# Mutating an antibody Fv against YtxJ

The target was the bacillithiol system redox-active protein YtxJ from Membranihabitans.

Target sequence: MKNIKELQSTEDLDLLIERSKEKPQIIFKHSTSCSISAFVKNRVYKQLKSDSQDLDFNYLDLIQYRNISNLIADRFQVIHESPQIIVVSKGQSIYNASHLDISMDALPVVLEKIS

Starting Fv, with heavy and light chains each numbered sequentially: VH: QVQLQESGAELVRPGASVKLSCKASGYTFTESGMNWVKQRPGQGLEWIGNIDFKYEITNYNQKFKDKATLTVDKSSNTAYIQLSSPTSEDSAVYYCTRVRTTKEYWGQGTTLTVSA VL: DIQLTQSPALMSASPGEKVTMTCSASSSVSNYYWYQQKPRSSPKPWIYLKSNRASGVPARFSGSGSGTSYSLTISSMEAEDAATYYCQQSTLPPPTFGGGTKLELK

The two are predicted to dock like this:
């Protein structure tokens, strides 16, 4: 599991948007106070570890960095949910999923559509 | 209070390019985006595309890619949709819409009539 | 594009009746929305992300479903609920809408 970046500032989000011009960026919003979010996070991280894929994964603690979580909803025009995954390509949301619908298994299909 | 105020009804002849506007007020808009939706009687609702205010990055429904051009004027917090070479198929109500966190806002709609 | 099929296209209900309308997607979606629209008005956000009511929506409204099948339920019809209801998906671009269910007061 090589490349989990953490989103902790508006500058981090700006850099994510720039990186998305060359390679899709995955945003995972996690609520540290929510049992469903904890379950989903554990499943996602196990999938990342076992499937050693070349994915740019960006983690957000949405309780600690609520301003960044709100900015993501406003910037990409995706209604906020917890937990939530958003895939960004060329500065645009191209996929999102929330709660128990979050699965890394869906991402190869999504990424194939933009290639 | 967030408000989206759209321009008034338009009546145009086929082929005469038309530009509709949506003025946003209430909140900081430089970190936000705007969507456009078309509604025809009997045809339902269709998402046209969106644009962000900061980078002016556009995302179009493929169906409208050659019909619609989305722009913004940051100084007036106004979004625009321009329709090229209008036909009777373009007669519809056009809405601007915006998401802020968990809330979604809709303008009142602009009726466009393309008179054959 | 993900196609959304709403059924029925038209229905009526008497005050106090339970109302259920459905939205079927051509492939699985995660987040979907319901809108209420009355004549001469813009669509109003009604239910977001399965079961969350938008601000001001009465508690008699609920949403449910998963995968490709979603429903909107009114536990007890009131006259003000007569309107057209649209479902929408925004999981995959382009966001798409269902054709609507027109609910009339009987």
């Amino acid at each position: 599991m090589k490349n989990i970046k953490e989103l902790q500032s508006t500058e981090d989000l700006d850099l994510l948007i720039e990186r998305s011009k060359e390679k899709p960026q995955i945003i995972f919003k996690h609520s540290t106070s929510c049992s469903i979010s904890a379950f989903v996070k554990n499943r996602v991280y196990k999938q990342l570890k076992s499937d050693s894929q070349d994915l740019d994964f960006n983690y957000l603690d949405l309780i600690q960095y609520r301003n960044i979580s709100n900015l993501i909803a406003d910037r990409f025009q995706v209604i906020h949910e917890s937990p939530q995954i958003i895939v960004v390509s060329k500065g645009q949301s191209i996929y999102n999923a929330s709660h128990l619908d979050i699965s890394m298994d869906a991402l190869p299909v999504v990424l194939e559509k933009i290639s | 209070q967030v408000q989206l105020q759209e321009s008034g009804a338009e009546l145009v002849r086929p082929g005469a390019s038309v530009k509709l506007s949506c003025k946003a007020s209430g909140y900081t808009f430089t970190e936000s985006g705007m969507n456009w939706v078309k509604q025809r009687p009997g045809q339902g609702l269709e998402w046209i595309g969106n644009i962000d205010f900061k980078y002016e990055i556009t995302n179009y429904n493929q169906k409208f890619k050659d019909k619609a051009t989305l722009t913004v004027d940051k100084s007036s917090n106004t979004a625009y949709i321009q329709l090229s070479s209008p036909t009777s198929e373009d007669s519809a109500v056009y809405y601007c819409t915006r998401v802020r966190t968990t809330k979604e806002y809709w303008g009142q709609g602009t009726t466009l009539t393309v008179s054959a | 594009d993900i196609q959304l099929t709403q059924s029925p296209a038209l229905m009526s209900a008497s005050p106090g009746e339970k109302v259920t309308m459905t939205c079927s997607a051509s492939s699985s979606v995660s987040n979907y929305y319901w809108y209420q629209q009355k004549p001469r008005s813009s669509p109003k956000p009604w239910i977001y992300l399965k079961s969350n009511r938008a601000s001001g929506v009465p508690a008699r409204f609920s949403g449910s479903g998963s995968g490709t099948s979603y429903s909107l339920t009114i536990s007890s019809m009131e006259a003000e609920d007569a309107a057209t209801y649209y479902c929408q998906q925004s999981t995959l671009p382009p966001p798409t809408f269902g054709g609507g269910t027109k609910l009339e007061l009987k």

Every structure here, and every gain, loss or lack of change, was a computational estimate rather than a measurement.

Round 1. The first mutation put serine in place of light Asn31, which lay against target Asn96 and hydrogen-bonded to it. The variant scored far below the parent, the starting design. It could not be placed reliably on the target; serine may have been too short to preserve the contact.

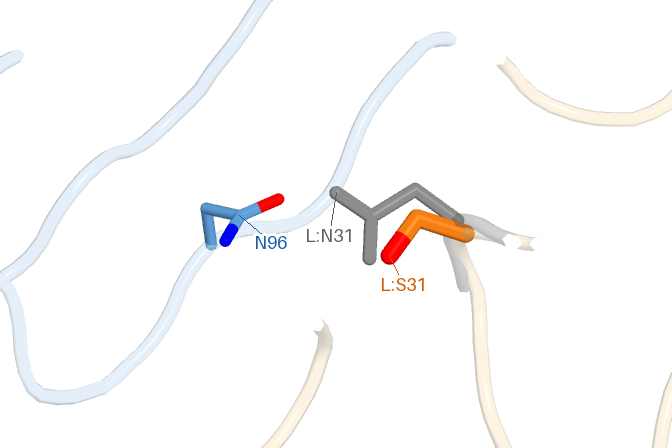
Serine (orange) in place of light Asn31 (gray), laid onto the parent's pose beside target Asn96 (blue). The close-ups each come from a single predicted structure, whose polar contacts are dashed; the text goes by what most predictions agree on, which may be fewer bonds.

Round 2. Phenylalanine in place of heavy Gly33, which grazed target Asp74 and Gln77, came with arginine in place of light Tyr48, a framework residue resting on target Ile79. The predicted loss was large. No dependable complex emerged, and either crowding or a charge beside a hydrophobic side chain could have been responsible.

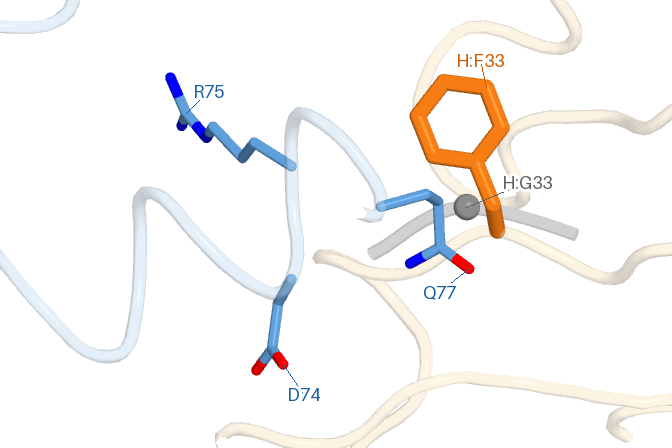
Phenylalanine in place of heavy Gly33, with target Asp74, Arg75 and Gln77.

Round 3. Isoleucine went in place of heavy Tyr55, a CDR-H2 residue that hydrogen-bonded to target Asp14 and leaned on target Ile17 and Arg75. Predicted affinity was much lower. The binding mode became uncertain, perhaps because isoleucine lacked both the hydroxyl and the flat ring.

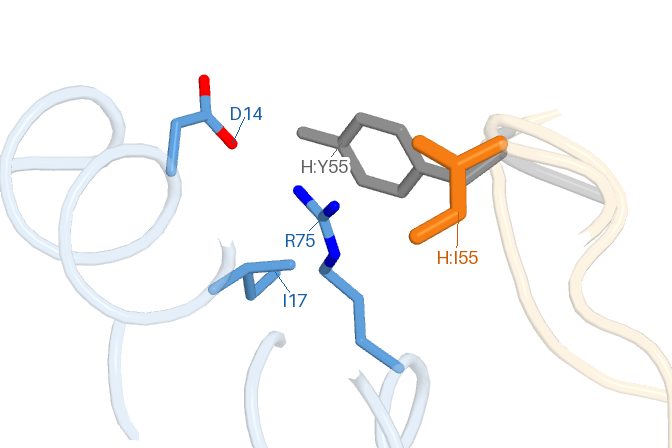
Isoleucine in place of heavy Tyr55, with target Asp14, Ile17 and Arg75.

Round 4. Serine was tried in place of the same heavy Tyr55, the partner of target Asp14, Ile17 and Arg75. This was predicted to be severely damaging. Again no convincing complex formed, suggesting that a hydroxyl was insufficient without the ring's reach and surface.

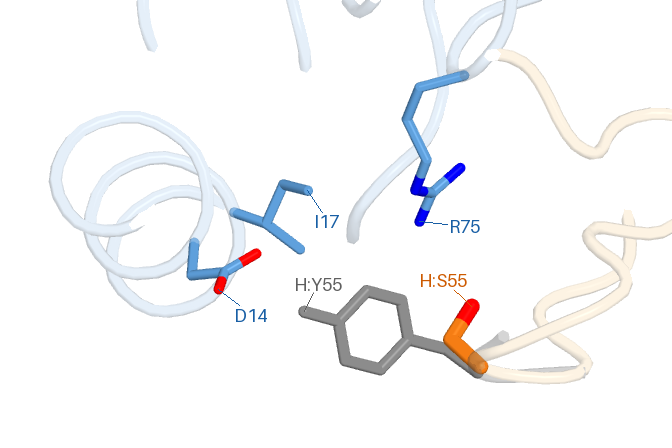
Serine in place of heavy Tyr55, laid onto the parent's pose with target Asp14, Ile17 and Arg75.

Round 5. Isoleucine in place of heavy Ser32 accompanied alanine in place of heavy Thr58. The serine had brushed target Asp74 and Gln77, and the threonine target Gln92. The pair scored below the parent. Isoleucine pressed against target Asp74, while alanine made no lasting contact. Covering a carboxylate with hydrocarbon may have been costly, though neither mutation was tested alone.

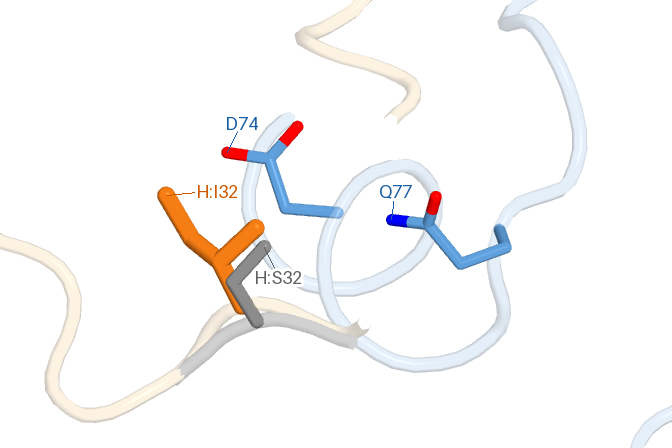
Isoleucine in place of heavy Ser32, with target Asp74 and Gln77.

Round 6. Tyrosine was put in place of heavy Thr101, whose backbone in CDR-H3 hydrogen-bonded to target Asp74 and His80. The result was a predicted gain, and this variant became the parent. Tyrosine kept those bonds, lay against target Asn70 and His80, and hydrogen-bonded to target Arg66. The longer side chain probably reached new surface without disturbing the loop's anchoring.

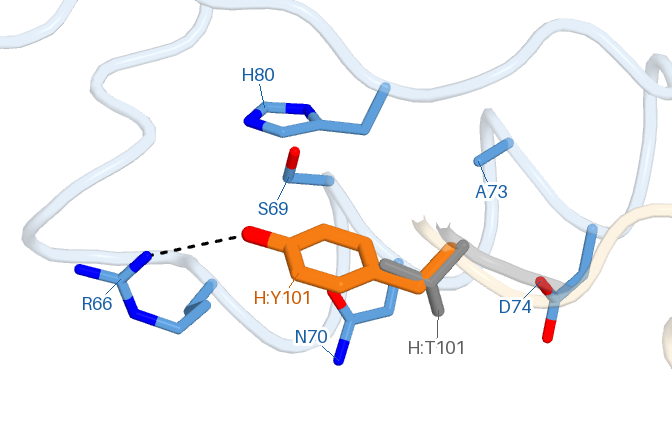
Tyrosine in place of heavy Thr101, with target Arg66, Asn70, Asp74 and His80.

Round 7. In CDR-H1, tyrosine went in place of heavy Glu31, which touched target Leu71. The variant scored about level with the parent and was not kept. Tyrosine contacted target Thr10, Leu13, Leu71 and Arg75, with hydrogen bonds to target Asp14 and the backbones of Thr10 and Arg75. These richer contacts did not explain the unchanged result.

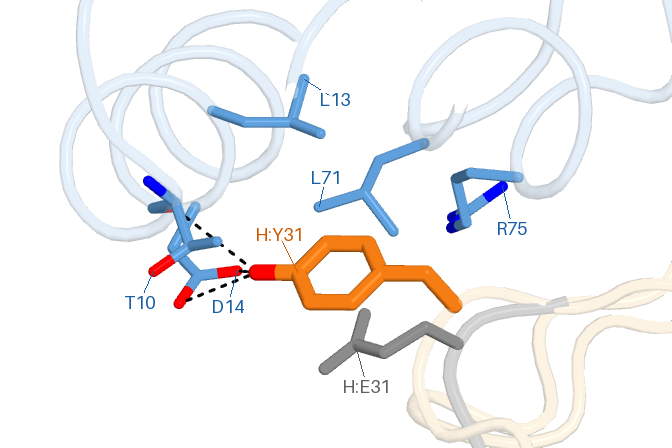
Tyrosine in place of heavy Glu31, with target Thr10, Leu13, Asp14, Leu71 and Arg75.

Round 8. Isoleucine was tried in place of heavy Val99, which sat against target Gln77 and Ile79 and bonded to that glutamine through its own backbone. It was predicted to be tolerated, without benefit, and the parent stayed. Isoleucine added contact with target Val78, but light Leu49 lost target Ser98, so the effects may have cancelled.

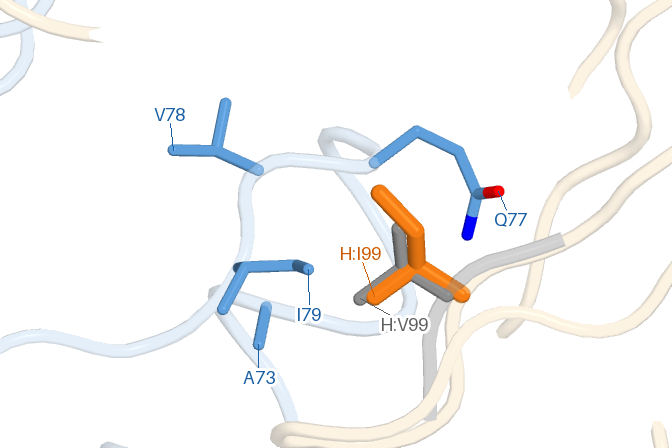
Isoleucine in place of heavy Val99, with target Gln77, Val78 and Ile79.

Round 9. Arginine went in place of light Ser90, whose backbone in CDR-L3 hydrogen-bonded to target Asn96. Predicted affinity was essentially unchanged, and serine was retained. The bond persisted with arginine, whose long side chain apparently found nothing useful to add.

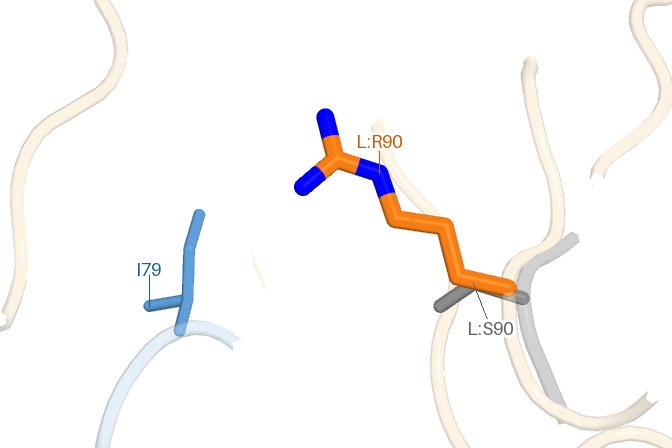
Arginine in place of light Ser90, with target Ile79.

Round 10. Aspartate was put in place of heavy Gly33, which in this parent shared a backbone-to-backbone hydrogen bond with target Asp74. A large predicted loss followed. The complex could not be modelled with confidence. Together with round 2, this suggested little room for a side chain, and repulsion from target Asp74 may have contributed.

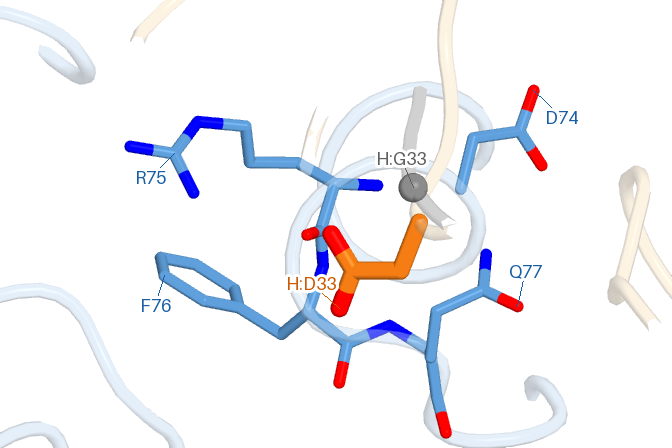
Aspartate in place of heavy Gly33, laid onto the parent's pose with target Asp74, Arg75, Phe76 and Gln77.

Round 11. Leucine went in place of both heavy Tyr101, which engaged target Arg66, Asn70, Asp74 and His80, and light Thr91, which rested on target Tyr95. The variant scored far below the parent. It had no reliable binding mode. Losing tyrosine's ring and hydroxyl was a plausible cause, but so was extra bulk on the light chain.

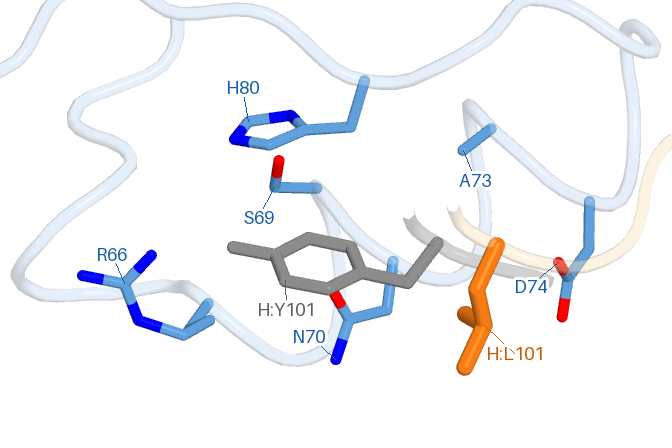
Leucine in place of heavy Tyr101, with target Arg66, Asn70, Asp74 and His80.

Round 12. Arginine in place of heavy Lys54, the salt-bridge partner of target Asp14, came with lysine in place of light Asn31, which hydrogen-bonded to target Asn96. Predicted affinity was lower. Arginine kept the bridge but approached the positive target Arg75, while lysine engaged target Asn96, Ala97 and Ser98. Light Leu49 and Thr91 lost their packing against target Ser98 and Tyr95, respectively. Repulsion or disturbed light-chain packing could have explained the loss.

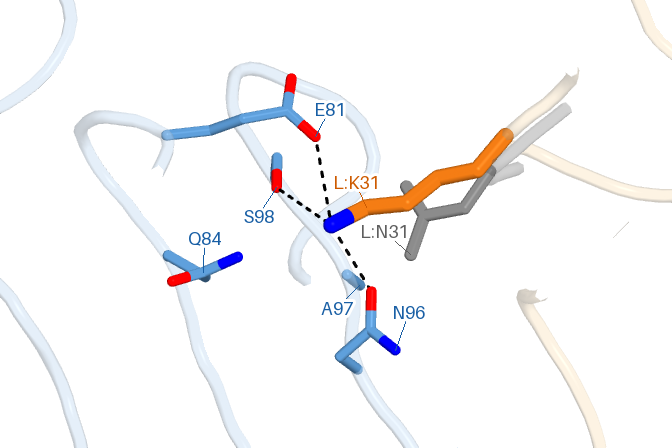
Lysine in place of light Asn31, with target Asn96, Ala97 and Ser98.

Round 13. Aspartate was tried in place of light Lys50, a CDR-L2 residue salt-bridged to target Asp101. The mutation was predicted to be highly damaging. No trustworthy arrangement was found, probably because an attractive pair had become two facing negative charges.

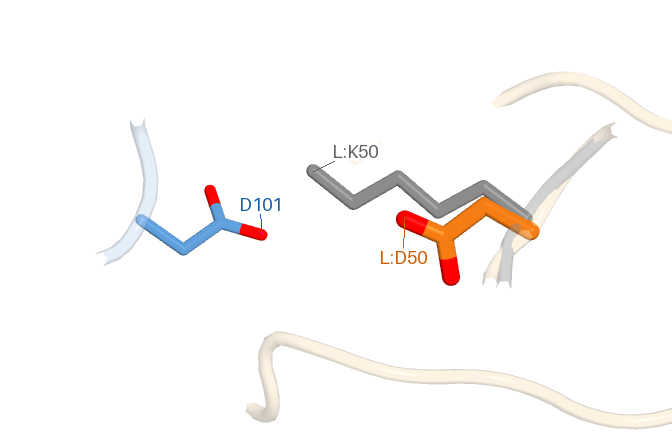
Aspartate in place of light Lys50, laid onto the parent's pose with target Asp101.

Round 14. Asparagine went in place of light Ser90, which bonded through its backbone to target Asn96. This variant scored above the parent and succeeded it. The backbone bond remained and light Leu49 lost contact with target Ser98, so the contacts left the gain unexplained.

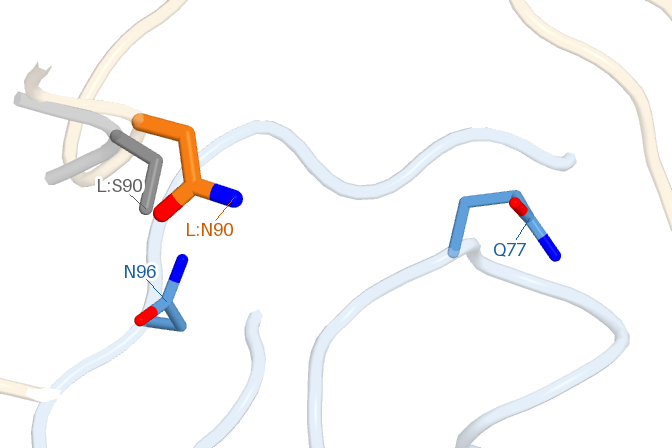
Asparagine in place of light Ser90, with target Gln77 and Asn96.

Round 15. Asparagine was put in place of both heavy Lys54, salt-bridged to target Asp14, and heavy Arg98, which only skimmed target Gln77. The outcome was a predicted loss. Heavy Asn54 had no stable partner, heavy Asn98 remained peripheral, and heavy Gly33 lost its bond to target Asp74. The missing bridge was a likely contributor, although the mutations were not separated.

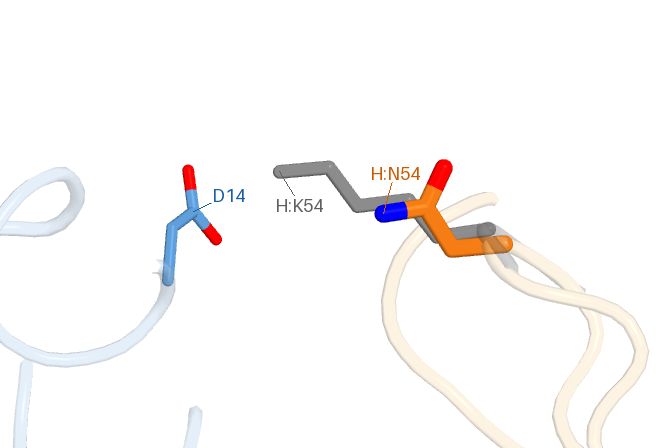
Asparagine in place of heavy Lys54, with target Asp14.

Round 16. Tyrosine in place of heavy Glu31, which touched target Leu71, was combined with asparagine in place of light Leu49, which touched target Glu81. The pair was predicted to be advantageous, and both were kept. Tyrosine lay against target Thr10, Leu13, Asp14 and Leu71, hydrogen-bonding to that aspartate and the threonine's backbone. Asparagine added a hydrogen bond to target Glu81, while heavy Tyr101 lost contact with target Ser69. An amide plausibly suited the glutamate better than leucine had, but it was never tested alone, and the tyrosine had been neutral on a different parent, so neither earned sole credit.

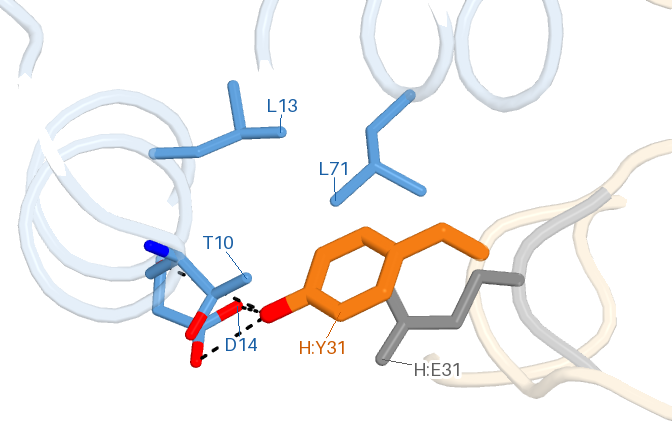
Tyrosine in place of heavy Glu31, with target Thr10, Leu13, Asp14 and Leu71.

The round 16 design was the best overall, carrying heavy Tyr31 and Tyr101 with light Asn49 and Asn90. It scored far above the start, and its interface was modelled with confidence.

Final sequence: VH: QVQLQESGAELVRPGASVKLSCKASGYTFTYSGMNWVKQRPGQGLEWIGNIDFKYEITNYNQKFKDKATLTVDKSSNTAYIQLSSPTSEDSAVYYCTRVRYTKEYWGQGTTLTVSA VL: DIQLTQSPALMSASPGEKVTMTCSASSSVSNYYWYQQKPRSSPKPWIYNKSNRASGVPARFSGSGSGTSYSLTISSMEAEDAATYYCQQNTLPPPTFGGGTKLELK

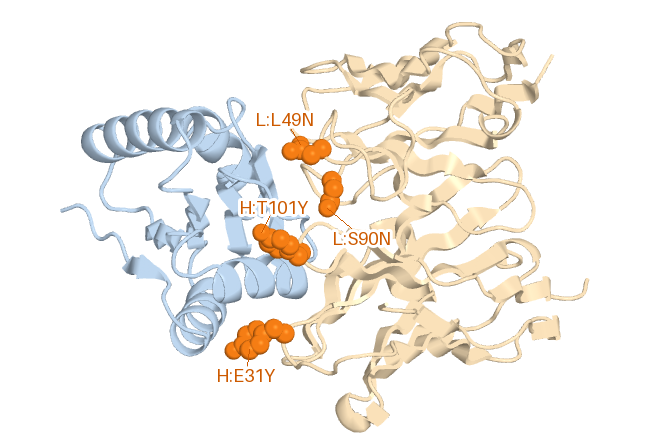
The final complex, with the target pale blue, the Fv pale orange and the mutated side chains as orange spheres.

On the heavy chain, the predictions favored tyrosine's ring and hydroxyl at position 55, facing target Asp14 and Ile17, and at 101, facing target Arg66, Asn70 and His80. They favored glycine at heavy 33, close to target Asp74, and accepted valine or isoleucine at heavy 99, beside target Ile79. Complementary charges ran across the interface: heavy Asp52, Lys54 and Arg100 met target Arg75, Asp14 and Asp74, respectively, and light Lys50 met target Asp101.

On the light chain, they favored asparagine at 31 and 90, near target Asn96, and at 49 when combined with heavy Tyr31. They argued against adding a side chain at heavy 33, removing the ring at heavy 55, shortening light Asn31 or reversing the charge at light 50. Extra contacts alone did not ensure higher predicted affinity.